Biochemist: The target is a DUF2490 domain-containing protein: MKVNRNLLFILILLPFFCNSQVVSDAKLRAGATINKKLGDFEISLSPELRFDENISHLNKFYIEIGGKYKIIKGLSAKLNYRFDRNNDYETQNYDLNHRIDIGVSYKYKIQKFQIGVRTKIQSKTEQSRQSNPTFSRNKFSVRYKLNSSISPYTAYEFYYQFNDRQIINRNRFYLGIKLKVNSNSSIKGYYLYENKFNVINPKHNHIWAINYSIDI

The starting nanobody, numbered sequentially like the target, is: QVQLQESGGGLVQAGGSLRLSCAASGTISSSYDTGWYRQAPGKERELVASIDQNGQKEYADSVKGRFTISRDNAKNTVYLQMNSLKPEDTAVYYCAVLVPSKEFIFQAHFYWGQGTQVTVSS

Here is the predicted structure of the unmutated complex.
Amino acid sequence: MKVNRNLLFILILLPFFCNSQVVSDAKLRAGATINKKLGDFEISLSPELRFDENISHLNKFYIEIGGKYKIIKGLSAKLNYRFDRNNDYETQNYDLNHRIDIGVSYKYKIQKFQIGVRTKIQSKTEQSRQSNPTFSRNKFSVRYKLNSSISPYTAYEFYYQFNDRQIINRNRFYLGIKLKVNSNSSIKGYYLYENKFNVINPKHNHIWAINYSIDI
Amino acid sequence: QVQLQESGGGLVQAGGSLRLSCAASGTISSSYDTGWYRQAPGKERELVASIDQNGQKEYADSVKGRFTISRDNAKNTVYLQMNSLKPEDTAVYYCAVLVPSKEFIFQAHFYWGQGTQVTVSS
């Protein structure tokens, strides 16, 4: 029996309709990624700026270093380390944080579609906090190759928190476009709806992002 | 099953201070989100301050710099220190705890105290 395409889209859209008592915030992310392939390994360097308060305030900036290993066609593992400075509204200073994540992804092409699944475990060290929040982040994506240069995509991601909570408490819906600029570079622009739920202060966020990626 | 009992409310002059306490009859661990909400007459209940499982604190804009939330896990107690009180802080203050359901990973339950009245006179 074939999976109903309309039902799949409905399931992806469900998180947008769940909540009437949340605080909204609009945010912008602007970043770049530099990649270098070394055989079956790929090393990356990714700086990013993040703005909040309706794009009026720099909330976070970071540098992320990553390593990706191609296990087999379509299947890869990735390890990332992130060094970030994050605004602390209580002290009005930027806190220093470290993040490590490790994950696996699988991509499968069928005609003009690329279906992707990615799961990763993420932990962040915060000097001013009692514990290191640890999440499983599980993402399902579909990309459509409209032509050789333009690929719209959508994705859904949910977070499972491990620390004594053991609950799903965040999801994200992505809608974006990947534009190939030349053989070595691309630009990705997307909108991200983030819903934080099963938390004492529920929120949803509207995040706009642009990322420039280059292979060297 | 968590039952919450607030204390420390009362009448105070503007500019004064109060400290609210919330004692739990069950276990309030560092793994639970806890917080204080308030509700003034004719208004919706609003978050005042919260502290999550990681110790991260959040405050309503109207109380930033004046209120401080803290948690004593050994005593199963959450505190709200309220300084520089204003008449607009007059409300019933509720302690809240969010407890994840062990049966359903998509569900958590709010538990509320009975509330304690804070009145700030001019």

All structures and binding outcomes here are computed, and none has been checked by experiment.

What happens with isoleucine in place of the binder's Ser101 and leucine in place of both Ala108 and Phe110?

Structural biologist: This CDR3 mutant is predicted to weaken binding. Originally, Ala108 rests against target Asn198 and Phe110 against target Ile200, while Ser101 has no steady partner. The mutant cannot be placed reliably, so its contacts are unknown.

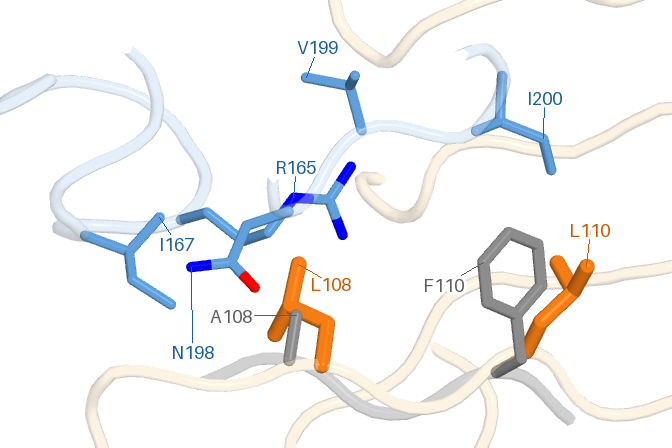
Leucine in place of Ala108 and Phe110, with old side chains gray, new ones orange, and target residues including Asn198 and Ile200 blue. The close-ups each come from a single predicted structure, whose polar contacts are dashed; the text follows the consensus of the predictions, so the two can differ.

Biochemist: And arginine in place of Gly35, with leucine in place of Asn54?

Structural biologist: They are predicted to weaken binding greatly. Gly35 in CDR1 grazes target Ile200, and Asn54 in CDR2 hydrogen-bonds to target Ser131. Leucine's side chain cannot make that bond, and arginine may be too bulky, but no dependable pose confirms either explanation.

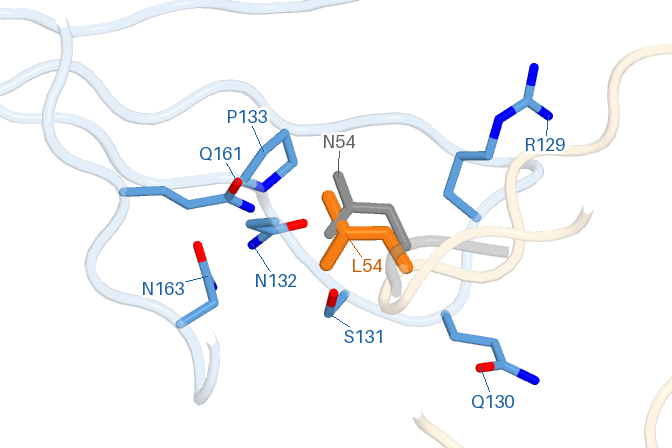
Leucine in place of Asn54, overlaid on the earlier pose near target Ser131 and Pro133.

Biochemist: What about methionine in place of Ala96 and glutamine in place of Ala108?

Structural biologist: Predicted binding weakens. These CDR3 alanines sit by target Ile200 and Asn198, respectively, the first only just in contact. Longer side chains may fit poorly, though the mutant's placement is uncertain.

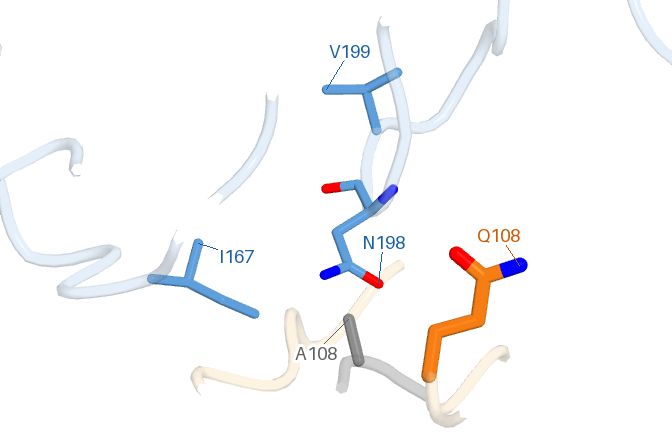
Glutamine in place of Ala108, overlaid on the earlier pose near target Asn198.

Biochemist: Lysine in place of Asp33, with glutamine in place of Pro100?

Structural biologist: That pair is predicted to weaken binding sharply. Asp33 in CDR1 forms a salt bridge with target Arg165, and Pro100 in CDR3 lies against target Arg165 and Ile167. Lysine plausibly repels the arginine, but no reliable pose emerges, and glutamine could contribute.

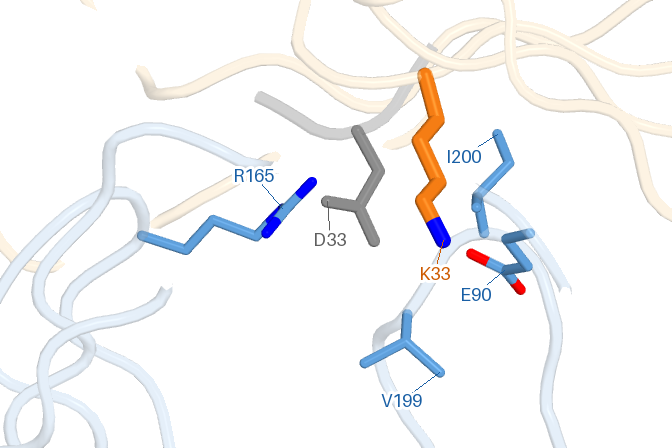
Lysine in place of Asp33, near target Arg165 and Ile200.

Biochemist: How about tyrosine in place of Glu58 and methionine in place of Leu98?

Structural biologist: Binding is expected to weaken, so the starting design remains the incumbent. Glu58 in CDR2 hydrogen-bonds to target Asn201 and pairs with target Lys203, while Leu98 in CDR3 covers target Asn198 through Ile200. Losing the charge or the branched shape could matter, but the new geometry is unresolved.

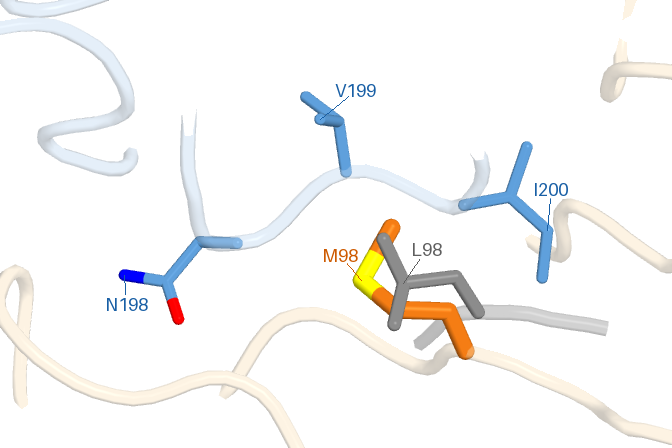
Methionine in place of Leu98, beside target Asn198, Val199 and Ile200.

Biochemist: What does tyrosine do in place of both Gln56 and Pro100?

Structural biologist: It is predicted to strengthen binding greatly, and this mutant becomes the incumbent. Tyr56 in CDR2 keeps the contact with target Arg129. Tyr100 preserves proline's packing against target Arg165 and Ile167 and adds a hydrogen bond to that arginine, so a ring with a polar tip seems to suit this mixed surface.

Elsewhere, binder Asp52 gains a salt bridge to target Arg165 as binder Gln53 stops packing there, and binder Asn54 leaves target Ser131 and Pro133 to hydrogen-bond with Asp164. Neither tyrosine can be credited alone.

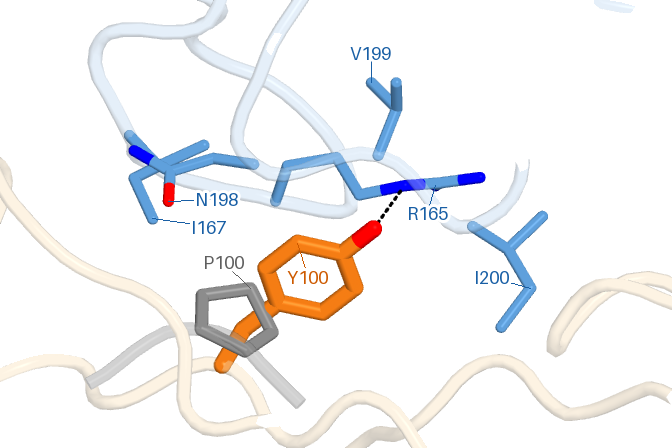
Tyrosine in place of Pro100, near target Arg165, Ile167 and Asn198.

Biochemist: Now arginine in place of Ser50, glycine in place of Asn54 and glutamate in place of Tyr56?

Structural biologist: These CDR2 mutations are predicted to weaken binding. Arg50 still meets target Ile200, but Gly54 loses the hydrogen bond to target Asp164. Glu56 gains a salt bridge with target Arg129 yet sits near target Glu126, where repulsion may offset it.

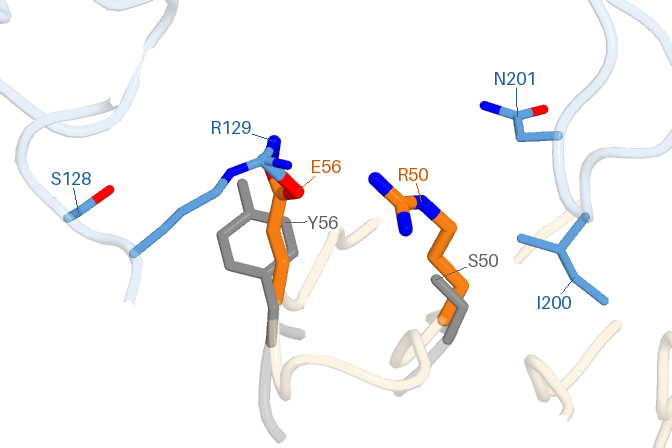
Glutamate in place of Tyr56 and arginine in place of Ser50, near target Arg129 and Ile200.

Biochemist: And aspartate in place of both Ser50 and Gln107, with threonine in place of Tyr56?

Structural biologist: Modelled binding weakens. Asp50 and Thr56 retain contact with target Ile200 and Arg129, respectively, and binder position 107 stays peripheral. Binder Asn54 loses its bond to target Asp164, and putting a charge against isoleucine may also be costly.

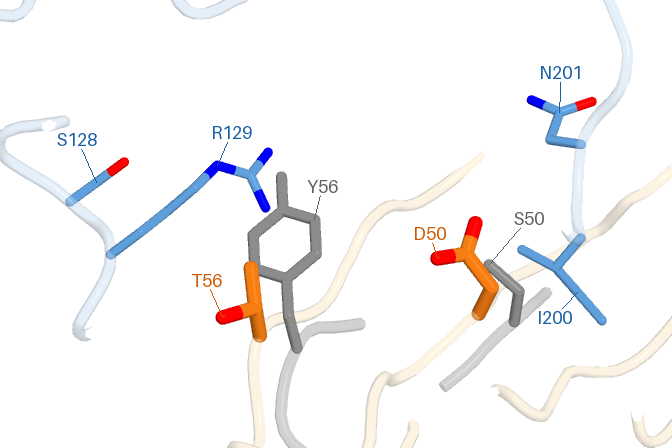
Threonine in place of Tyr56 and aspartate in place of Ser50, near target Arg129 and Ile200.

Biochemist: Aspartate in place of Gly35, with threonine in place of Asn54?

Structural biologist: This mutant is predicted to weaken binding severely, and it has no trustworthy pose. Aspartate adds bulk and charge where glycine skims target Ile200, and threonine may not reproduce asparagine's bond to target Asp164.

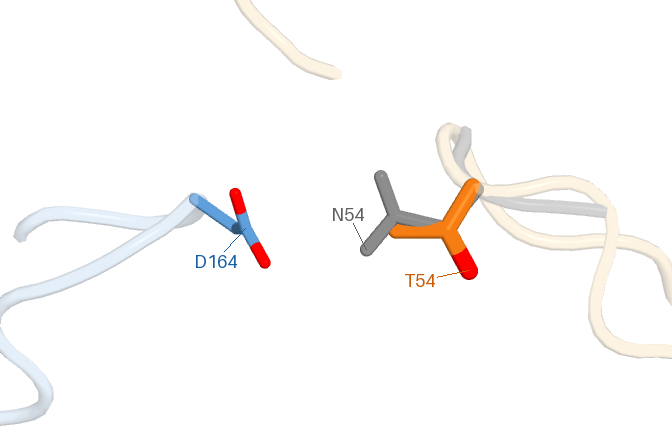
Threonine in place of Asn54, overlaid on the earlier pose beside target Asp164.

Biochemist: What comes of isoleucine in place of Tyr100 and leucine in place of Phe110?

Structural biologist: Predicted binding weakens greatly. Ile100 still lies against target Arg165 and Ile167 but lacks the hydrogen bond, and Leu110 hardly reaches target Ile200. The binder also loses its Asp52 salt bridge, its Asn54 hydrogen bond and its Ile105 packing against target Ile168. The rings may provide reach that these smaller side chains lack.

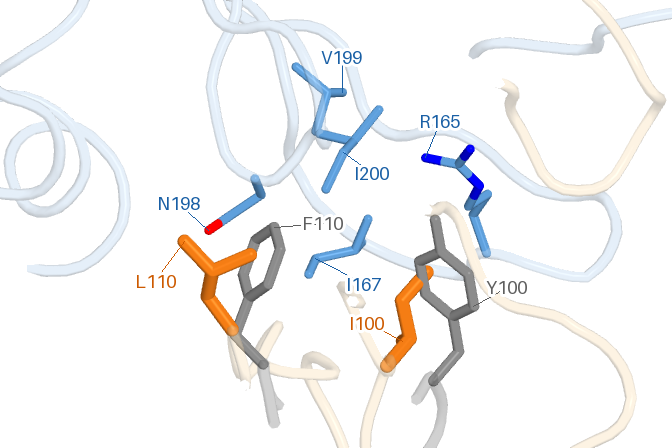
Isoleucine in place of Tyr100 and leucine in place of Phe110, near target Arg165, Ile167 and Ile200.

Biochemist: How about arginine in place of Ser31, glutamate in place of Asp33 and alanine in place of Thr34?

Structural biologist: These CDR1 mutations are predicted to strengthen binding, and all carry forward. Where serine only brushes target Asp164, Arg31 hydrogen-bonds to the target backbone at Asp164 and Arg165. Glu33 keeps the salt bridge with target Arg165 and trades packing against target Ile200 for a bond to its backbone. Longer side chains may be what brings the backbone within reach. Ala34 remains marginal, and binder Asp52 switches its salt bridge from target Arg165 to Arg129.

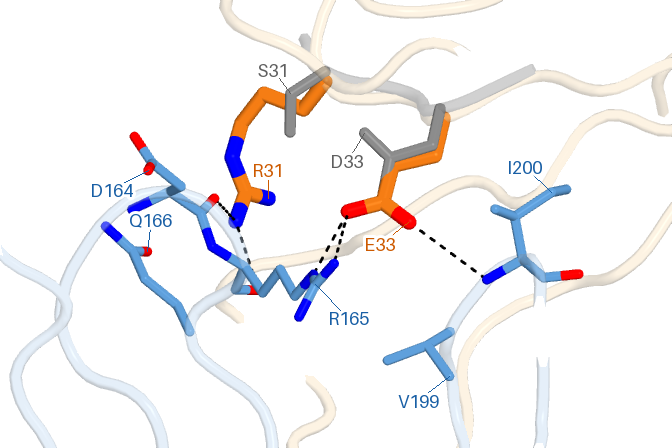
Glutamate in place of Asp33 and arginine in place of Ser31, near target Asp164, Arg165 and Ile200.

Biochemist: Tyrosine in place of Asp52, with leucine in place of Gln53?

Structural biologist: Binding is predicted to strengthen, making this the incumbent. Tyr52 gives up the salt bridge with target Arg129 to lean on target Ile200. Leu53 loses glutamine's bond to the backbone of target Asp164 but rests against that residue and Arg165. Binder Asn54 also loses its hydrogen bond, while binder Tyr56 gains one to the backbone of target Ser128. Added packing may outweigh the polar losses.

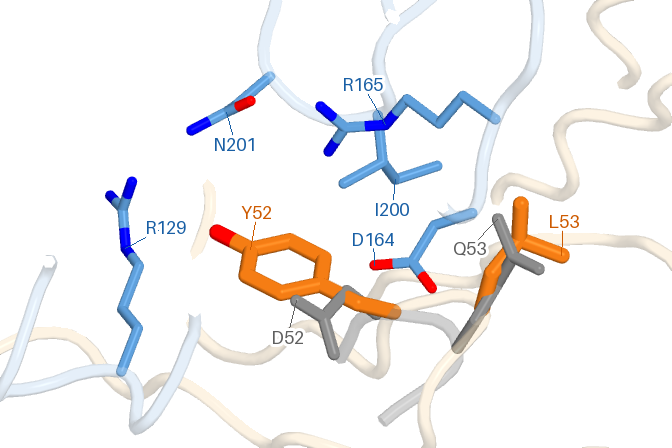
Leucine in place of Gln53 and tyrosine in place of Asp52, near target Asp164, Arg165 and Ile200.

Biochemist: And lysine in place of Gly35, glycine in place of Leu53 and serine in place of Lys102?

Structural biologist: They are predicted to weaken binding drastically, and the pose changes. Gly53 loses leucine's packing against target Asp164 and Arg165, and Ser102 loses a faint contact with target Gln166. Lys35 grazes target Asp164 instead of Ile200, perhaps because it cannot fit the earlier arrangement.

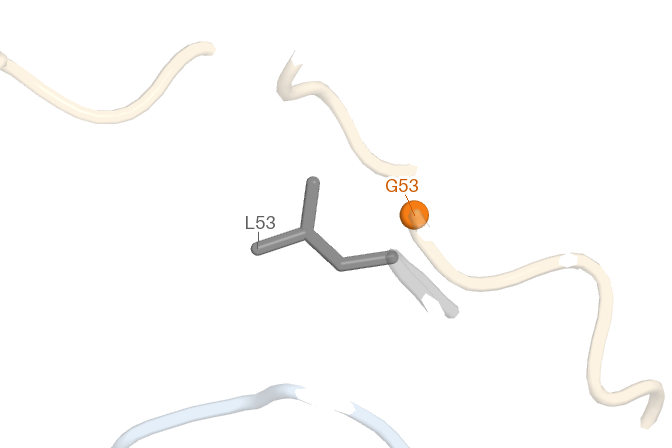
Glycine in place of Leu53, with the old binder overlaid on the new pose and no target residue close enough to draw.

Biochemist: What about aspartate in place of Glu33, threonine in place of Ser50 and valine in place of Asn54?

Structural biologist: Computed binding weakens greatly. Thr50 and Val54 make fuller contact with target Ile200 and Asp164, respectively, as does binder Lys102 with target Gln166. However, Asp33 keeps only its salt bridge, losing the backbone bond to target Ile200, and binder Leu53 comes off target Arg165. Those losses may dominate.

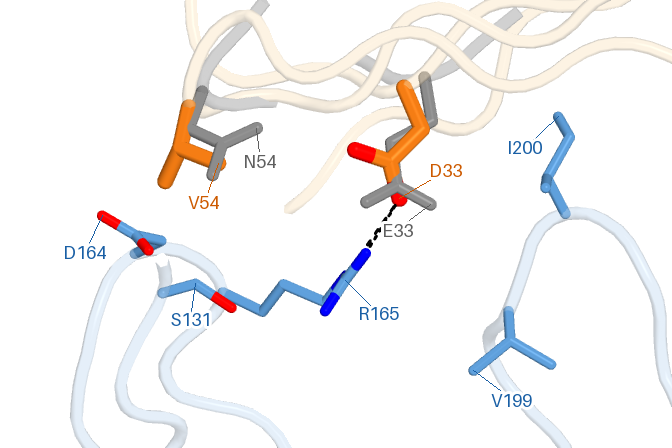
Aspartate in place of Glu33 and valine in place of Asn54, near target Asp164, Arg165 and Ile200.

Biochemist: Serine in place of Phe104, with tryptophan in place of Phe110?

Structural biologist: This CDR3 pair is predicted to strengthen binding and is kept. Binder position 104 stays peripheral, while Trp110 extends the packing from target Ile200 to Pro202, plausibly through its larger ring system. Binder Ser50 settles against target Ile200, although binder Tyr56 loses its bond to target Ser128 and binder Ile105 its packing against target Ile168. The mutations' separate effects are unknown.

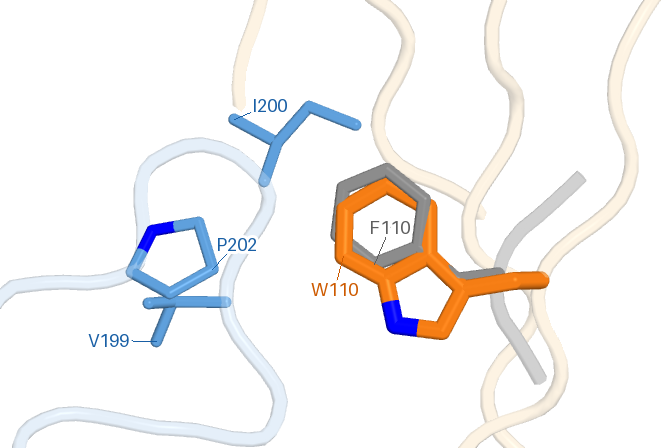
Tryptophan in place of Phe110, beside target Val199, Ile200 and Pro202.

Biochemist: Which design comes out best overall?

Structural biologist: That last mutant, whose accumulated mutations are predicted to strengthen binding greatly over the start, with a confidently modelled interface: QVQLQESGGGLVQAGGSLRLSCAASGTISSRYEAGWYRQAPGKERELVASIYLNGYKEYADSVKGRFTISRDNAKNTVYLQMNSLKPEDTAVYYCAVLVYSKESIFQAHWYWGQGTQVTVSS

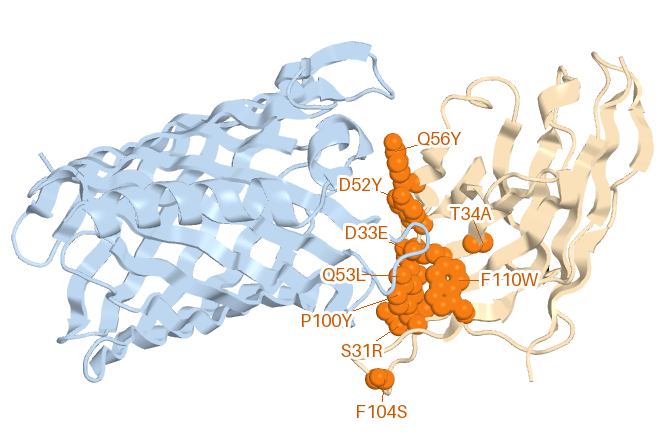
The final complex, with the target pale blue, the binder pale orange and side chains that differ from the start as orange spheres.

Biochemist: So what does this target want from a binder?

Structural biologist: The predictions favor hydrophobic cover around target Ile200, supplied by binder Tyr52, Leu98 and Trp110. Around target Asp164 and Arg165, they favor long hydrogen-bonding side chains, as in binder Arg31 and the salt-bridging Glu33, alongside packing from Leu53 and a polar aromatic at position 100. Binder Tyr56 and Glu58 engage target Arg129, while binder Tyr37, Ile105 and Phe106 retain hydrogen bonds to target Ile200, Ile168 and Asn198, respectively.

On the binder, the predictions disfavor charged replacements for Gly35, lysine at 33, larger residues at 50 or 108, and leucine at 110. Every mutant combines several mutations, so each of these preferences remains an inference.